# Side-chain replacements in a minibinder against a Cedecea pilin

The binder covers a patch of strands and loops on the major type 1 subunit fimbrin (pilin) of Cedecea sp. NFIX57. This surface is largely polar, with aspartates, threonines, glutamines and histidines alongside exposed loop backbone. The 69-residue minibinder meets it with two helices.

Target sequence: MNTNMKKIVLALMAVGTCVSAPQAFAARSTYGGSGTLHFQGGVTDGACTIDTTSVNQTISLPEVKVSRLKSAGDVAGETDFHIKLTDCDITTFHTAMVKFTGISGVTGTPANTFSPDTSAADRAKNVGLQIKDSGGHVLTPSLDSTPQALTPGTDQIDFTAAYQAGAAVTPGSFNATVGFAVDYQ

Starting design: NKLSRRERMKRAFKRAEKYYNSRALYLSSKAREAKKKGKDNPEYIRYFAAFKKAAAKRKFYLKLYWALQ

Here is the predicted structure of the unmutated complex.
């Protein structure tokens, strides 16, 4: 087996591919589309599940005149909303509290409010979002609500949102985003 | 000063909801203490049953409040 024989054997081995031929099937039909599905959800050991309508809800505040919001502390546009709870099992945990999180401290907003998004050039200024629990307590960012007793099955936790002035409010759009978490006890 | 009949009823339902929520929180505390002696403790069974009734009344008056919105 000289060097030339080794080259010939190597060339034959390199050329002699074992073709496990894919079974050539008839041409596949052409399809005109594809897409992406996004699945979101969660699994909890809490007393309840949060209804899907409450996970990402939009609360529409009424449009209000600046004359209702001309002095620091003025409140207008009170709007009731709730977090709907489903599949409640109260054998381990009997009560729930809610904590809201979000931006605060934007110039001109009251200290006890959530601040609006500041990216819009046409935004109203000197106005924050006030949230109260059903007991009438103002919920500052990261403050737990008054505990609420739960019932089995379907229940809800109630709140009131409103505009609150830190100074004379200027007209414009208002958009605020707050997160929430439910804590069971 | 001049609250409408509807507004007076809404306030009354909200007061009732607050009352029964406070009642339910008290009964939950008593039930939790009694449960330390076991889930078959007669005091636990009684306090938890009373809690469920108070919680159901809280929910009932909250539904009445929303019916007037």
């Amino acid at each position: 087996m000289n060097t030339n024989m080794k080259k010939i054997v190597l060339a034959l081995m390199a050329v002699g591919t074992c073709v496990s031929a894919p079974q050539a099937f008839a041409a596949r039909s052409t399809y005109g589309g594809s897409g992406t599905l996004h699945f979101q959800g969660g699994v909890t050991d809490g007393a309840c599940t949060i209804d899907t309508t409450s996970v990402n809800q939009t609360i529409s505040l009424p449009e209000v005149k600046v004359s209702r919001l001309k002095s620091a502390g003025d409140v207008a546009g009170e709007t009731d909303f709730h977090i709907k709870l489903t599949d409640c099992d109260i054998t381990t945990f009997h009560t729930a509290m809610v904590k809201f999180t979000g931006i605060s401290g934007v110039t001109g907003t009251p200290a006890n409010t959530f601040s609006p998004d500041t990216s819009a050039a046409d935004r109203a200024k000197n106005v924050g979002l006030q949230i109260k629990d059903s007991g009438g307590h103002v919920l500052t960012p990261s403050l737990d609500s008054t505990p609420q007793a739960l019932t089995p099955g379907t229940d809800q936790i109630d709140f009131t949102a409103a505009y609150q002035a830190g100074a004379a409010v200027t007209p414009g759009s208002f958009n605020a985003t707050v997160g929430f978490a439910v804590d069971y006890q | 000063n001049k609250l409408s009949r509807r507004e007076r009823m809404k306030r009354a339902f909200k007061r009732a909801e607050k009352y029964y929520n406070s009642r339910a929180l008290y009964l939950s505390s008593k039930a939790r203490e009694a449960k330390k002696k076991g889930k078959d403790n007669p005091e636990y069974i009684r306090y938890f049953a009373a809690f469920k009734k108070a919680a159901a009344k809280r929910k009932f008056y909250l539904k009445l409040y929303w019916a007037l919105q």

All structures and effects described here come from computational predictions, evaluated at the interface, and none is measured. Each variant is made from the incumbent, the best design so far, and compared with it.

## 1. K14Y, Y44L and R58H

K14Y, Y44L and R58H are evaluated together, and the predicted effect on binding is strongly unfavorable. In the incumbent, Lys14 rests against target Ser134, while Tyr44 has no steady contact. Arg58 packs against target Gln148, hydrogen-bonds to the Ala149 backbone and forms a salt bridge with Asp155. Histidine is shorter and mostly uncharged, but the variant cannot be placed reliably, so no single replacement can be blamed.

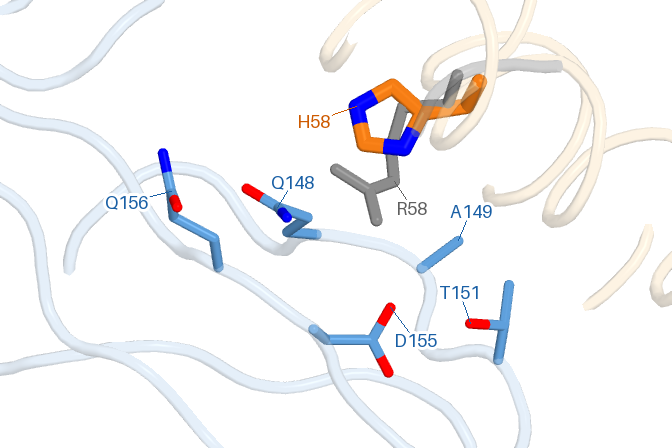
R58H near target Gln148, Ala149 and Asp155, with the old side chain in gray, the new in orange and target residues in blue. Dashes in these pictures mark polar contacts in a single prediction; a bond that most other predictions lack is treated as absent in the text.

## 2. F48L, F51H and A55G

With F48L, F51H and A55G, predicted affinity falls sharply. In the incumbent, Phe48 contacts target Ile90 and His94, Phe51 contacts His94 and Ala149, and Ala55 grazes Ala149 through Thr151. The replacements reduce nonpolar surface, and glycine tends to loosen a helix. Either effect could contribute, though no dependable pose emerges.

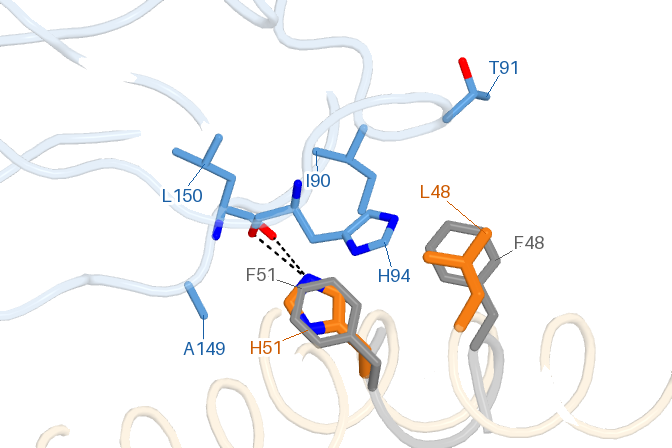
F51H and F48L beside target Ile90, His94 and Ala149.

## 3. A24W

Applied to this binder, A24W is predicted to be highly detrimental to binding. Ala24, on helix 1, only brushes target Ala149. The variant has no convincing placement, and the likely reason is that the bulky indole does not fit so close to the target loop.

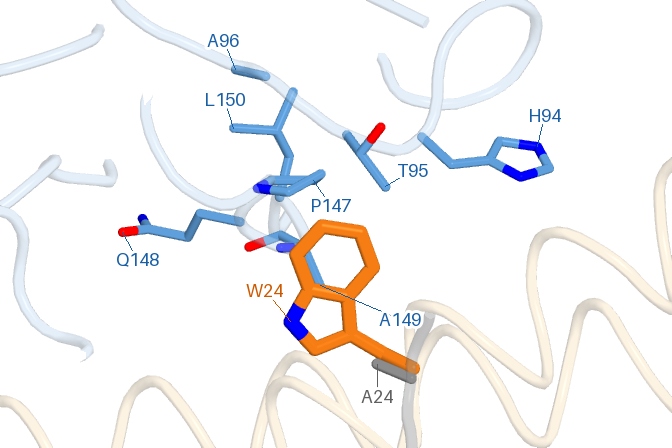
A24W overlaid on the earlier design's pose, near target Pro147, Gln148 and Ala149.

## 4. F51G and Q69N

In the model, F51G with Q69N appears to impair binding severely. Glycine removes the ring lying against target His94 and Ala149. Asparagine shortens the binder's last side chain, which had hydrogen-bonded to target Asp80. Lost packing is a plausible cause, but the pose is uncertain and the effects cannot be separated.

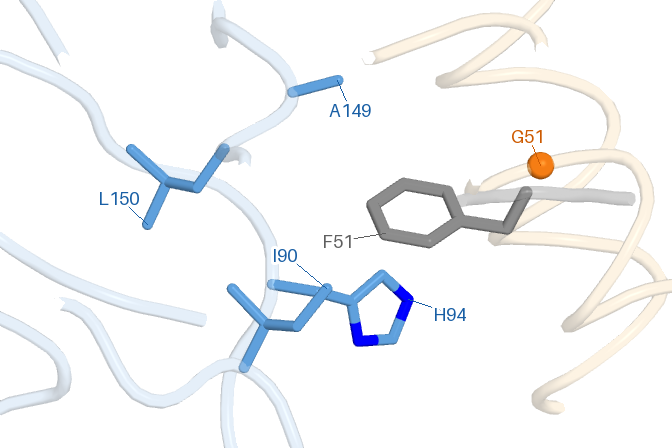
F51G opposite target His94 and Ala149.

## 5. K18G and S28D

Versus the incumbent, K18G with S28D is predicted to bind better. Gly18 gives up the lysine's packing and backbone hydrogen bond at target Gly135. Asp28 keeps the serine's hydrogen bond to target His94, though not its packing, and a carboxylate is a good acceptor for a histidine NH.

Elsewhere, binder Arg32 gains a hydrogen bond to His94, Phe51 reaches target Thr95 and Leu62 reaches Gln156. Binder Leu25 leaves Thr95, and Phe48 leaves Ile90. Better polar pairing around His94 may explain the gain, although neither replacement is tested alone. Both are carried forward.

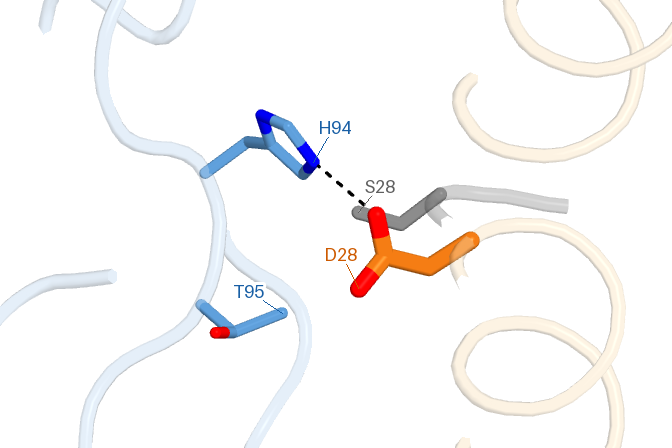
S28D beside target His94 and Thr95.

## 6. N21L and Y65D

Relative to the incumbent, N21L with Y65D probably binds far worse, as modelled. Binder Asn21 packs against target Gln148 and hydrogen-bonds to the backbone of Pro147 and Ala149, bonds that leucine's side chain cannot make. Binder Tyr65 packs against and hydrogen-bonds to target Asp80, which an aspartate could repel. Both explanations remain inferences, since the variant lacks a reliable pose.

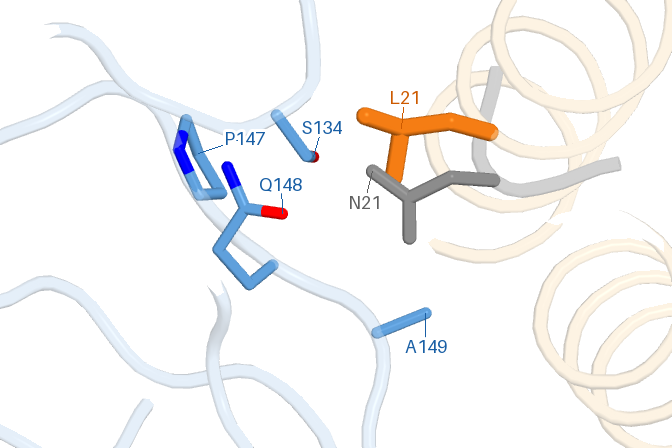
N21L facing target Pro147, Gln148 and Ala149.

## 7. N21F, F48L and R58K

N21F, F48L and R58K are assessed as a set, and the computed call is strongly unfavorable. Phenylalanine replaces Asn21's backbone-binding amide with a bulky ring, leucine removes the ring against target His94, and lysine keeps the charge at position 58. The complex is too uncertain to show new contacts. Losing Asn21 is a suspect shared with the previous variant.

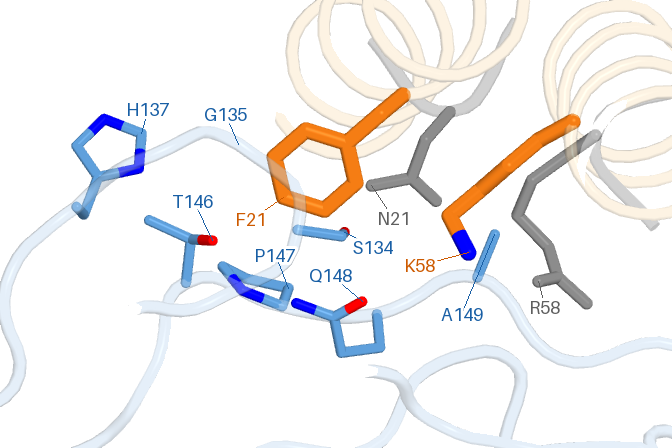
N21F and R58K near target Pro147, Gln148 and Ala149.

## 8. E17P, A24L and L25M

The modelled affinity of the E17P, A24L and L25M variant decreases greatly. In the incumbent, Glu17 skims target Ser134 and Gln148, Ala24 skims Ala149, and Leu25 sits on Pro147. No trustworthy pose results. Proline may disrupt helix 1, and leucine at 24 may crowd the loop, as suspected for tryptophan.

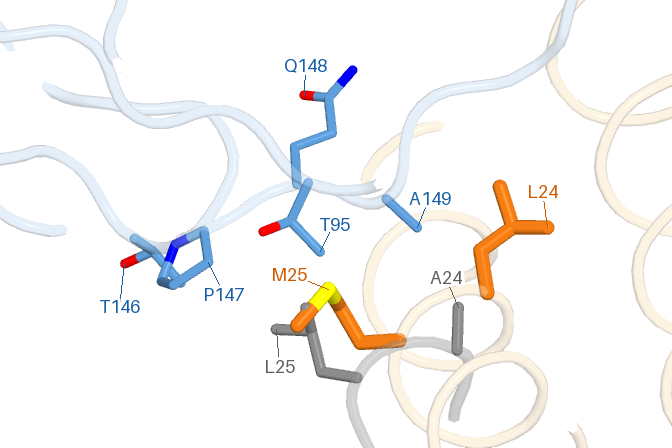
L25M and A24L beside target Thr95, Pro147 and Ala149.

## 9. E17D and A55M

Together, E17D and A55M are predicted to be very harmful to binding. Both original residues make only glancing contact, Glu17 with target Ser134 and Gln148, and Ala55 with Ala149 through Thr151. Methionine may be too long for that space, and aspartate is a poorer helix former than glutamate. With the placement unresolved, the cause stays open.

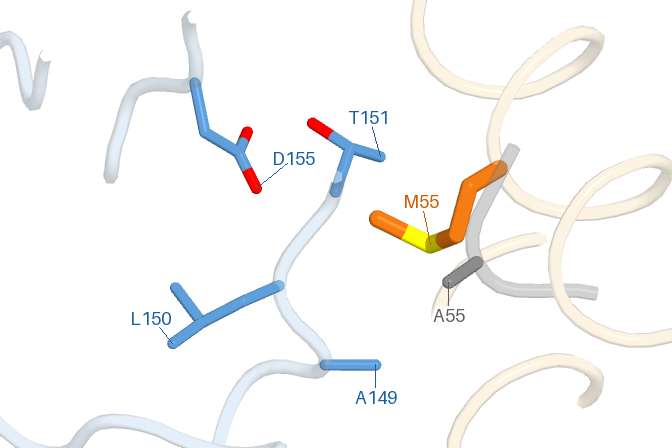
A55M opposite target Ala149, Leu150 and Thr151.

## 10. R32F

R32F appears to impair predicted binding. Arg32, on helix 1, hydrogen-bonds to target His94 and the backbone of the terminal Gln185, whereas Phe32 makes no lasting contact. This single replacement suggests that the position benefits from a long hydrogen-bond donor.

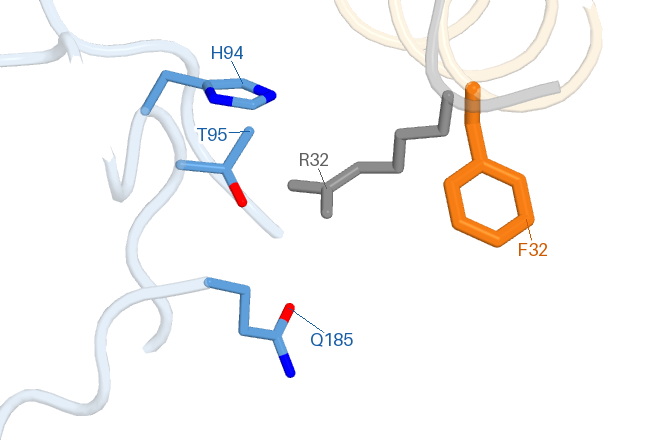
R32F near target His94, Thr95 and Gln185.

## 11. F48I and Y65F

Versus the incumbent, F48I with Y65F is expected to bind about equally well. Ile48 only grazes target His94, where phenylalanine packed. Phe65 still lies against target Asp80 but loses the hydrogen bond.

Binder Lys14 gains a salt bridge with Asp80 and Asp28 packs against His94, while the Arg32 bond to His94 and the Phe51 contact with Thr95 disappear. These shifts may offset one another. The incumbent stays.

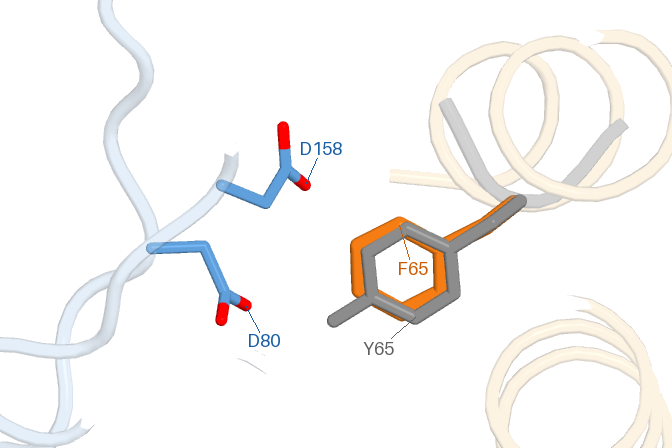
Y65F beside target Asp80 and Asp158.

## 12. R58K

Relative to the incumbent, R58K probably binds better, according to the prediction. Lys58, on helix 2, keeps the hydrogen bond to the target's Ala149 backbone and now hydrogen-bonds to Gln148, against which arginine only packed. The salt bridge with Asp155 is lost, so it seems dispensable. The compact ammonium group may suit this loop better than a broad guanidinium.

R58K is carried forward. Its success alone suggests that the trouble in variant 7 came from N21F, F48L or the combination.

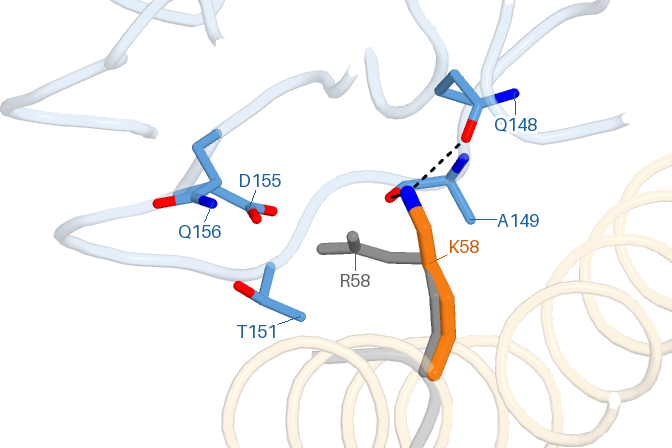
R58K near target Gln148, Ala149 and Asp155.

## 13. F51L

F51L is evaluated alone, and the predicted effect on binding is strongly unfavorable. Phe51 spans target His94, Thr95 and Ala149, but leucine reaches only His94. Binder Asp28 gains packing against His94, while Arg32 loses its bond there. Hydrophobicity alone seems insufficient: a broad nonpolar ring probably bridges the two target loops, consistent with the variants carrying histidine or glycine here.

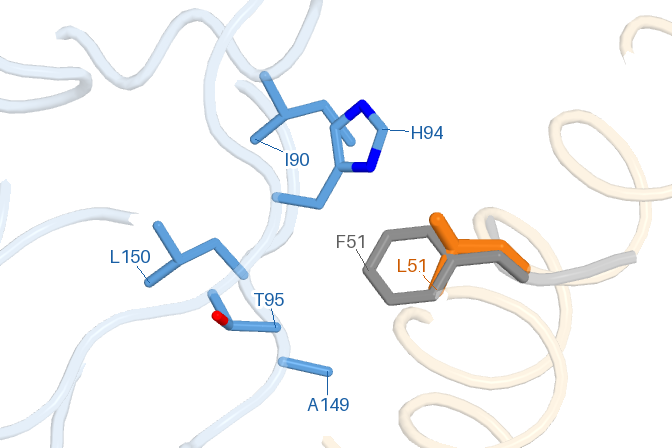
F51L facing target His94, Thr95 and Ala149.

## 14. R5L, E43D and L62Q

With R5L, E43D and L62Q, computed affinity increases. Positions 5 and 43 make no steady contact before or after. Gln62 retains leucine's packing against target Gln156 and Asp158 and adds hydrogen bonds to the Gln156 backbone and to Asp158. An amide suits this polar strand, making L62Q the likeliest contributor, although it is not isolated.

Binder Lys59 gains a hydrogen bond to target Thr151, and Trp66 reaches His82. Binder Lys14 leaves Ser134, and Glu17 comes close to the like-charged Asp158. All three replacements are carried forward.

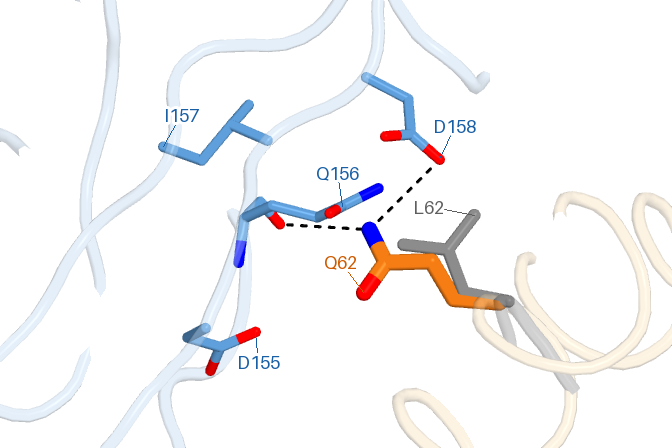
L62Q alongside target Gln156 and Asp158.

## 15. K52I, Q62D and W66R

Applied together, K52I, Q62D and W66R are predicted to be highly detrimental to binding. Ile52 scarcely reaches target Ile90, against which lysine packed. Asp62 loses glutamine's hydrogen bonds and puts negative charge beside target Asp158. Trp66 had covered target Asp80, Phe81, His82 and Asp158, hydrogen-bonding to the last, whereas Arg66 touches only Gln156.

Binder Tyr65 and Gln69 also lose Asp80. Repulsion and the missing indole may together loosen this end of helix 2.

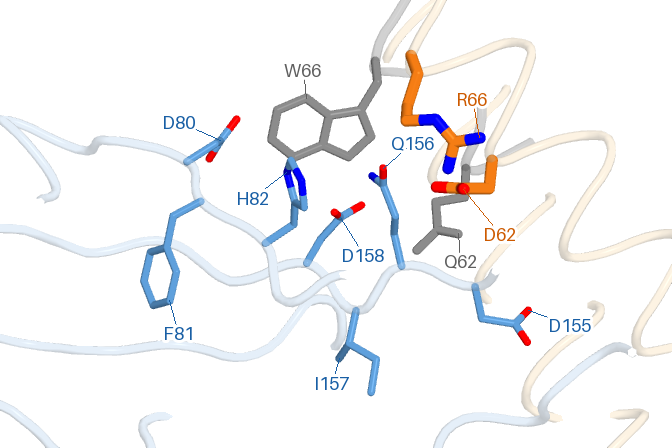
W66R and Q62D near target Asp80, His82, Gln156 and Asp158.

## 16. K14R, A55V and K58P

In the model, K14R, A55V and K58P together appear to impair binding. Arg14 keeps the salt bridge that Lys14 now makes with target Asp158 and adds packing there and on Ser134. Val55 packs against target Thr151. Pro58, however, loses lysine's hydrogen bonds to Gln148 and Ala149 and may distort helix 2.

Binder Leu25 and Asp28 gain packing, while Asn21, Arg32 and Phe51 each lose some contact. The proline plausibly outweighs the gains, and the incumbent stays.

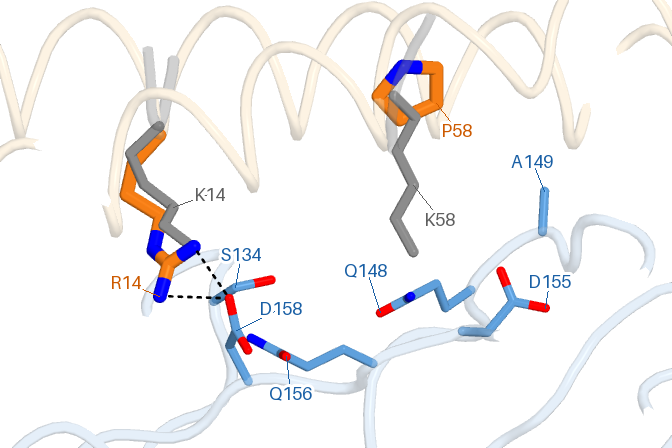
K14R and K58P near target Ser134, Gln148, Ala149 and Asp158.

## The final design

The best design is variant 14, carrying R5L, K18G, S28D, E43D, R58K and L62Q. It is predicted to bind far better than the start, with a confidently modelled interface.

Final sequence: NKLSLRERMKRAFKRAEGYYNSRALYLDSKAREAKKKGKDNPDYIRYFAAFKKAAAKKKFYQKLYWALQ

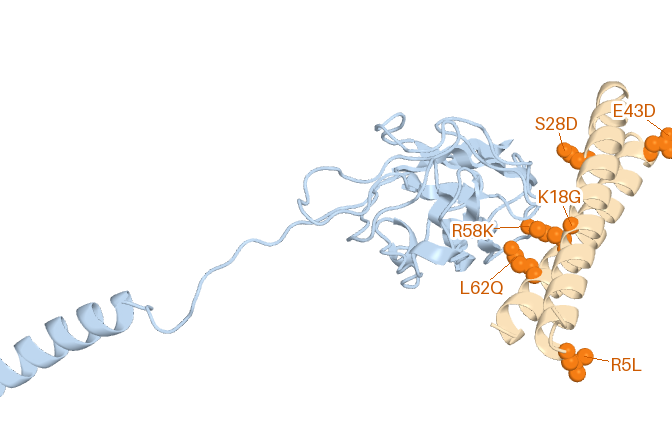
The whole final complex, with the target in pale blue, the binder in pale orange and side chains that differ from the start as orange spheres.

## What this target wants

Around target His94, the predictions favor phenylalanine at binder position 51 and a long donor such as arginine at 32, both supported by single replacements. Aspartate at 28 also suits this site, though it arrived with Gly18.

Along the target's Pro147 to Thr151 loop, they favor hydrogen bonding, with lysine preferred over arginine at binder position 58. Less directly, they support keeping Asn21 and a small residue at 24.

On the strands bearing target Asp80 and Asp158, grouped replacements point to a neutral amide at binder position 62 and the broad indole of Trp66. An aromatic ring at 65 appears adequate without its hydroxyl, and Phe48 can give way to isoleucine, at least when those changes are paired.

The predictions argue against shrinking Phe51, adding bulk at 24 or making 32 nonpolar. More tentatively, they disfavor nonpolar residues at 21, prolines within the helices, and acidic side chains at 62 or 65, facing the target's aspartates.